The surface that this nanobody covered on the protein component of ribonuclease P from Bacteroidota comprised a helix, the adjoining strands and nearby loops. It mixed hydrophobic side chains with charged ones, many of them basic.

Target sequence: MINSQTLGRTERLKSRKLIEQVFREGKSITAFPLRLTYARSAVAMSPLQAGFTASSKNFKKATDRNRIKRLLREAYRKQKHQLQSLAPEPEGPIVLFIIYTDKELPTFTLVEEKMKQLIDKLLNQLTINP

Starting nanobody: QVQLVETGGGLVQAGGSLRLSCAASGNISSFNELGWYRQAPGKQRELVAAIYRSGSTNYADSVQGRFTISRDNAKNAVYLQMNSLTPEDTAVYFCNAFYFSYSGGPIVEDYWGQGTQVTVSS

The two are predicted to dock like this:
Amino acid sequence: MINSQTLGRTERLKSRKLIEQVFREGKSITAFPLRLTYARSAVAMSPLQAGFTASSKNFKKATDRNRIKRLLREAYRKQKHQLQSLAPEPEGPIVLFIIYTDKELPTFTLVEEKMKQLIDKLLNQLTINP
Amino acid sequence: QVQLVETGGGLVQAGGSLRLSCAASGNISSFNELGWYRQAPGKQRELVAAIYRSGSTNYADSVQGRFTISRDNAKNAVYLQMNSLTPEDTAVYFCNAFYFSYSGGPIVEDYWGQGTQVTVSS
Repeated sequence: MINSQTLGRTERLKSRKLIEQVFREGKSITAFPLRLTYARSAVAMSPLQAGFTASSKNFKKATDRNRIKRLLREAYRKQKHQLQSLAPEPEGPIVLFIIYTDKELPTFTLVEEKMKQLIDKLLNQLTINP
Repeated sequence: QVQLVETGGGLVQAGGSLRLSCAASGNISSFNELGWYRQAPGKQRELVAAIYRSGSTNYADSVQGRFTISRDNAKNAVYLQMNSLTPEDTAVYFCNAFYFSYSGGPIVEDYWGQGTQVTVSS
């Protein structure tokens, strides 16, 4: 039994092939300073997979980038249950990548607020054009 | 590292036209997405138009048929032709350029201009 607020290994997008597909073919949604790019993929092994990153140009220190990734993962983990109801039949699994795009280190409060806006926009988009 | 500078904003009467320009300090031909976003006071920043490396375009429903995005790779420039303007188009308009590559993991670059004000009077 999976806790709705856990983020397991099968829910993380790590495959290079799928990551390249998301950025080649995906659609972007923004809640500045967050950007989300998503696509449907028939080859994904889980109904919902998410990846997280920060720009290496904006953040030269790996520790800063890792901190931002942790904030993004934590905010997503707390709110992803809204997306889990988007069963993939017949449209297929959803793969997405969430990116922090500003130059300043964010607070968790900001990330959490903007994550909510991103997820709300994605839900709207998938309802209208599944 | 790419810097984006928007020009061409200003005050215009309803029904009028404006052309926004975005000058990039570097080569834009390899970017996955080039776009224009806008933000009115108290509102979220929203997509207006995007043009992809393939040449395909995407427009917000509210501007479809009135606005045209284009690019000139030789001049490293992106344009937004805005026709049949209404007061609801009043906003700060931002140029955006998004780059992705893979090197041991995803590498992303997301560049934004400072914005240019467009004000449409009734």

Every structure and binding outcome described here was predicted by computation rather than measured.

At the start, CDR3 supplied most of the interface. Its F98, F100, P106 and V108 lay against a hydrophobic patch formed by target I19, F23, F97 and I99, while binder E33 and D110 made salt bridges with target R35. Each step modified the best design so far, called the baseline.

## Step 1: Y52K

Y52K in CDR2 was predicted to strengthen binding and entered the baseline. The tyrosine had made no consistent contact, whereas the lysine lay against target R24 and E25 and hydrogen-bonded to the backbone of G26. A flexible, positive side chain probably suited the acidic residue and exposed carbonyls at this helix end.

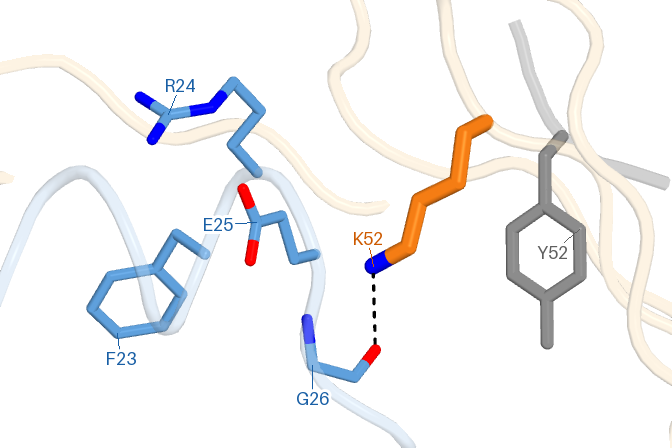
Y52K is shown near target F23, R24, E25 and G26, with the old side chain gray, the new one orange and the target residues blue. Only one of the repeated predictions is pictured each time, with dashes for its possible hydrogen bonds; the description keeps to bonds found in a majority of the models.

## Step 2: V108Q and D110H

The CDR3 pair V108Q and D110H was computed to be strongly unfavorable and was dropped. The valine had touched target F23, T53 and I99, and the aspartate had paired with target R35. Neither replacement could be placed reliably. Adding polarity to a hydrophobic patch and removing a salt bridge were both plausible costs.

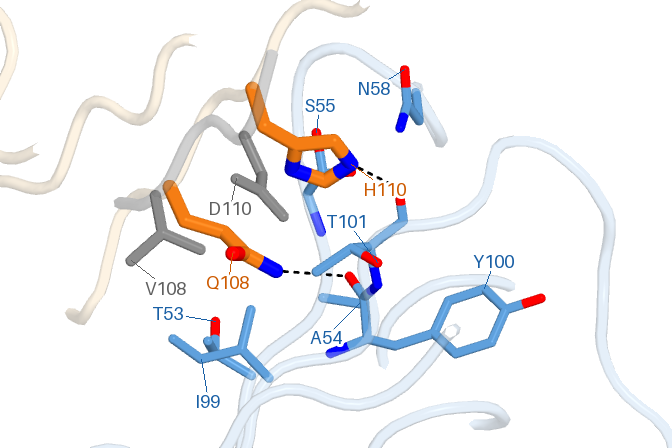
V108Q and D110H are shown near target T53, S55, I99 and T101.

## Step 3: E33Y and Y102S

With E33Y in CDR1 and Y102S in CDR3, predicted affinity fell sharply, so the baseline stood. The changes removed an acidic partner of target R35 and a ring that had rested on target R16 and I19. The resulting binding geometry was too uncertain to show what replaced those contacts.

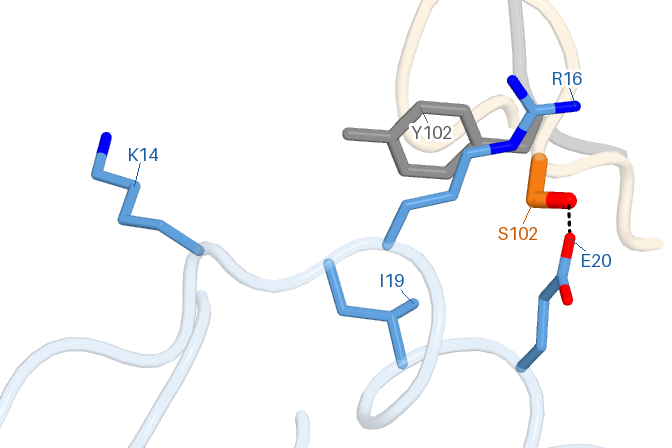
Y102S is shown near target K14, R16, I19 and E20.

## Step 4: Y102T and I107V

Y102T with I107V, both in CDR3, came out far behind in the prediction and was discarded. The threonine still touched target I19 and formed hydrogen bonds with R16 and E20, while binder residue 107 only grazed target S56 in either form. Farther away, binder K52 lost its packing against target R24 and E25, which may have contributed. The local contacts did not explain so large a decline.

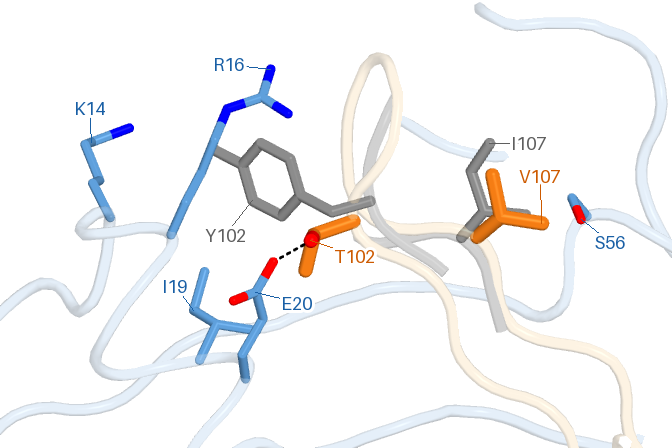
Y102T and I107V are shown with target R16, I19, E20 and S56.

## Step 5: F98L and Y102W

Predicted affinity rose with the CDR3 changes F98L and Y102W, and both joined the baseline. The leucine kept contact with target F23 and R35 but no longer reached I99. The tryptophan covered target R16 and I19, as the tyrosine had. Binder V108 also gained target F97, and binder E109 gained target S55, suggesting that the loop had settled differently. Neither change could be credited separately.

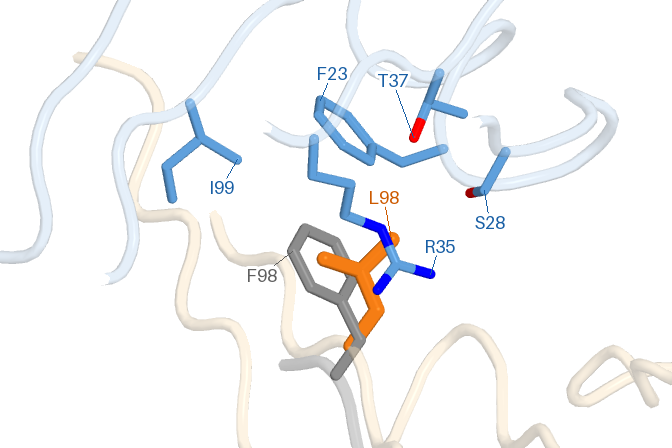
F98L is shown among target F23, S28, R35, T37 and I99.

## Step 6: E109Y

E109Y in CDR3 left predicted affinity essentially unchanged and was not kept. The glutamate had hydrogen-bonded to target S55 and the backbone of S56 and K57. The tyrosine instead bonded to target S56 and retained packing against K57, apparently an even exchange along this polar loop.

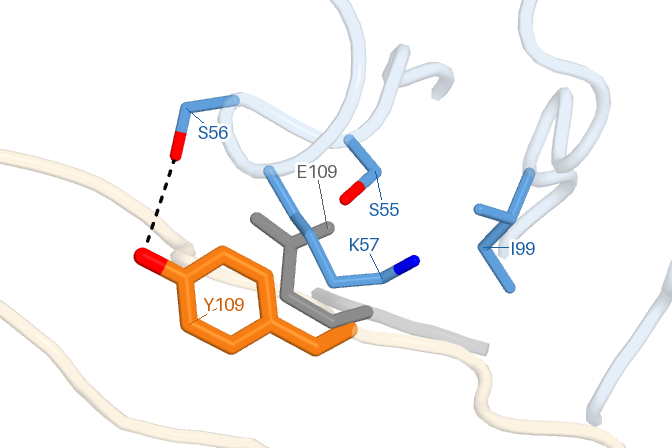
E109Y is shown beside target S55, S56 and K57.

## Step 7: I107L

I107L was computed to be neutral, and the baseline remained. The isoleucine had no persistent partner, and the leucine merely brushed target S56. This CDR3 side chain probably contributed little to the interface.

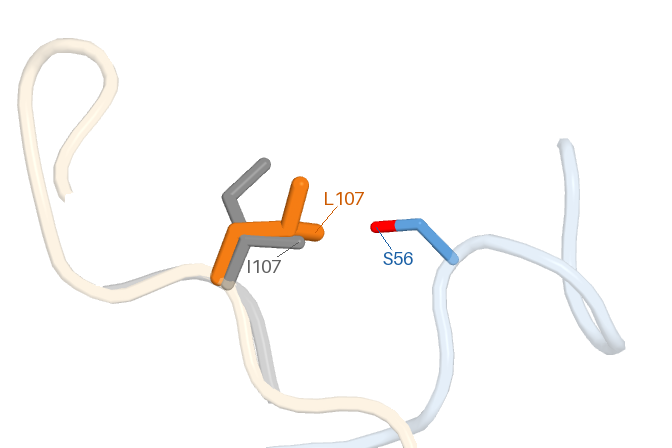
I107L is shown beside target S56.

## Step 8: S56T and I107L

Combining S56T in the binder's CDR2 with I107L came out level in the prediction, and neither was retained. Binder position 56 made no stable contact as serine or threonine, and the leucine again only skimmed target S56.

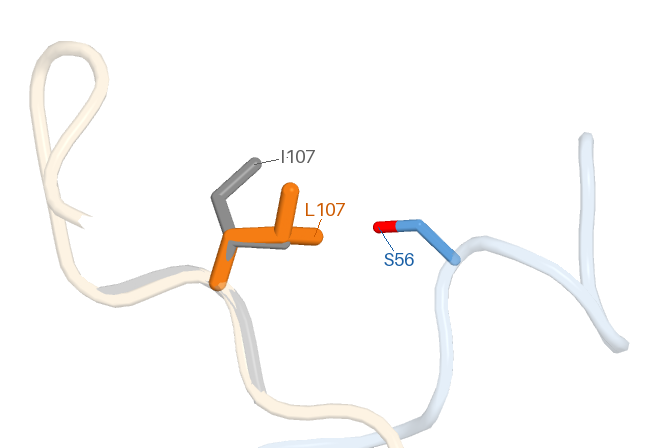
The I107L change is drawn with target S56.

## Step 9: N96D, W102H and Y111N

Together, N96D, W102H and Y111N in CDR3 were predicted to weaken binding greatly and were set aside. The aspartate turned a hydrogen bond with target R35 into a salt bridge. However, binder residue 102 exchanged its packing on target R16 and I19 for a backbone hydrogen bond to R16, and residue 111 lost target K57. Binder P106 and V108 also lost packing. The new charge pair apparently could not offset a loosened CDR3, although no single change was isolated.

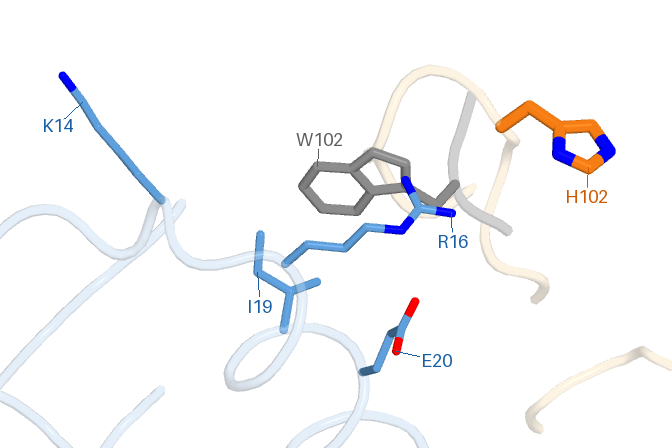
W102H is shown near target K14, R16, I19 and E20.

## Step 10: S56T and W102Y

Predicted affinity held about steady with S56T and W102Y, so the baseline was unchanged. Binder position 56 still lacked a regular partner, and the tyrosine kept target R16 while losing I19. This hinted that tryptophan offered little over tyrosine and that F98L may have mattered more in step 5.

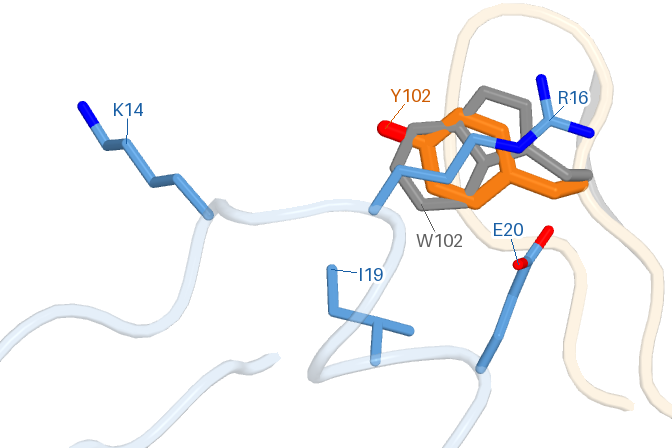
W102Y is shown near target K14, R16, I19 and E20.

## Step 11: R53S, N58S and E109Y

R53S and N58S in CDR2, together with E109Y, came out ahead in the prediction, and all three were carried forward. Neither original CDR2 residue had engaged the target consistently. Now binder S53 hydrogen-bonded to the backbone of target R24, and binder S58 to that of target S28. The tyrosine traded the glutamate's hydrogen bonds for packing against target S56 and K57.

Because E109Y alone had been neutral on the same baseline, the serines were the likelier source of the gain. Their small size may have let CDR2 approach the target backbone closely.

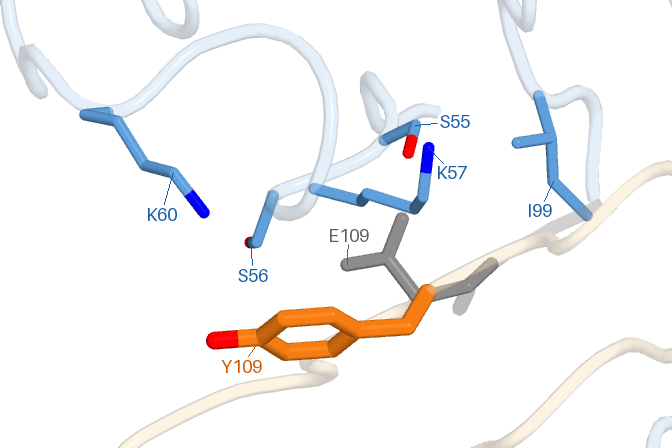
E109Y is shown with target S55, S56, K57 and K60.

## Step 12: K52Y, S58N and L98F

Restoring three starting residues through K52Y, S58N and L98F was computed to be highly unfavorable, and the baseline was kept. The lysine had by now been packing against target F23, R24 and E25 and hydrogen-bonding to G26, S28 and T37, whereas the tyrosine touched only target K27. The asparagine lost the bond to the target S28 backbone. Although the phenylalanine regained target I99, the disruption of CDR2 probably outweighed that contact.

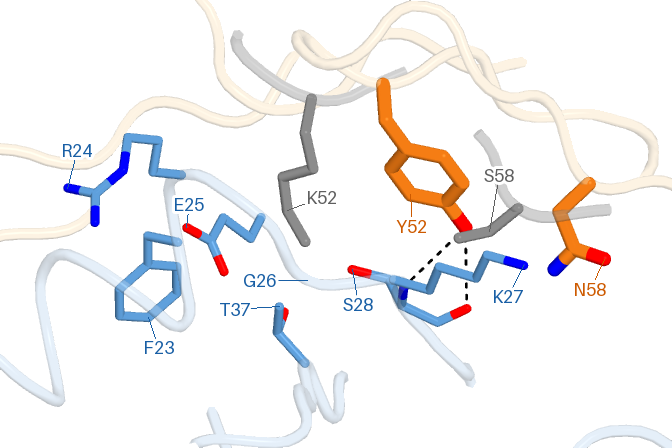
K52Y and S58N are shown along target F23 through S28, with T37.

## Step 13: W102G, I107N and Y111W

The CDR3 changes W102G, I107N and Y111W made little difference to predicted binding and were not adopted. Glycine gave up nearly all contact with target R16 and I19, the asparagine gained a hydrogen bond to target S56, and the new tryptophan maintained packing on target K57. A large residue at binder position 102 was therefore dispensable here, perhaps because the other changes or the more engaged CDR2 compensated.

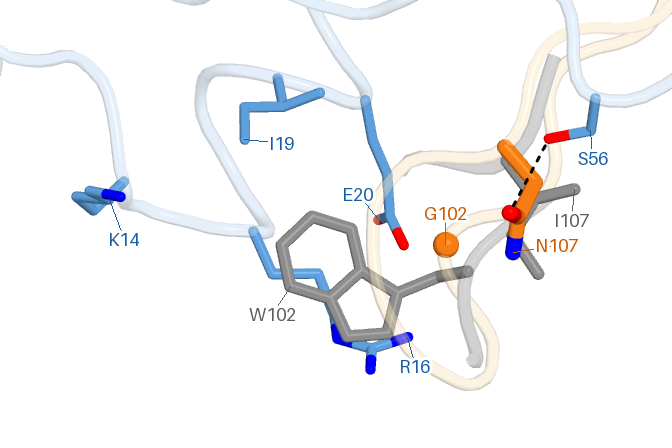
W102G and I107N are shown with target R16, I19, E20 and S56.

## Step 14: F100L

F100L in CDR3 finished about even with the baseline in the prediction, so the phenylalanine stayed. Both side chains lay against target I19, E20 and F23, suggesting that an aliphatic group could cover this helix face about as well as a ring.

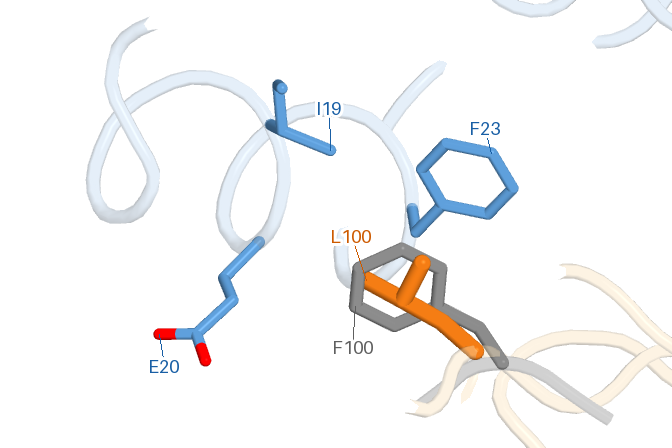
F100L is shown against target I19, E20 and F23.

## Step 15: S58D and V108M

Predicted affinity fell steeply with S58D and V108M, and neither was kept. The aspartate preserved the bond to the target S28 backbone and touched K27, but neighboring CDR2 residues lost hydrogen bonds to target R24, E25 and T37. The methionine kept target T53 but lost the valine's contact with F23. Either a disturbed CDR2 or a poorer hydrophobic fit could have been responsible.

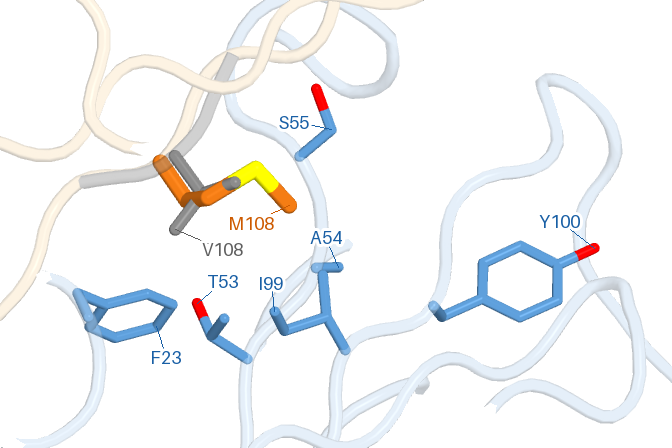
V108M is shown among target F23, T53, S55 and I99.

## What the predictions favored

The best design came from step 11 and stood far ahead of the start in predicted binding, with a confidently modelled interface. It carried Y52K, R53S, N58S, F98L, Y102W and E109Y.

Final nanobody: QVQLVETGGGLVQAGGSLRLSCAASGNISSFNELGWYRQAPGKQRELVAAIKSSGSTSYADSVQGRFTISRDNAKNAVYLQMNSLTPEDTAVYFCNALYFSWSGGPIVYDYWGQGTQVTVSS

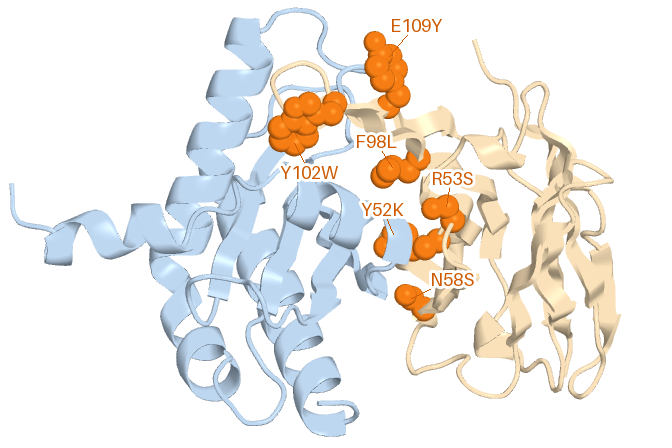
The final complex is shown with the target pale blue, the binder pale orange and the side chains that differ from the start as orange spheres.

The predictions favored a polar CDR2 lying close along target R24 to S28. Lysine at binder position 52 had the clearest support, and serines at 53 and 58 were supported jointly. In CDR3, they favored hydrophobic cover for target I19 and F23: leucine at binder position 98, phenylalanine or leucine at 100, and compact valine at 108. Binder E33, Y37 and N96 supplied polar partners for target R35, although none was tested alone. Binder positions 107 and 109 tolerated some variation, while the value of bulk at 102 appeared to depend on context.

The combinations to avoid, on these predictions, were those that removed acidic partners of target R35, put a longer side chain at binder position 108, stripped packing from several CDR3 positions at once, or broke the hydrogen bonds between CDR2 and the target backbone.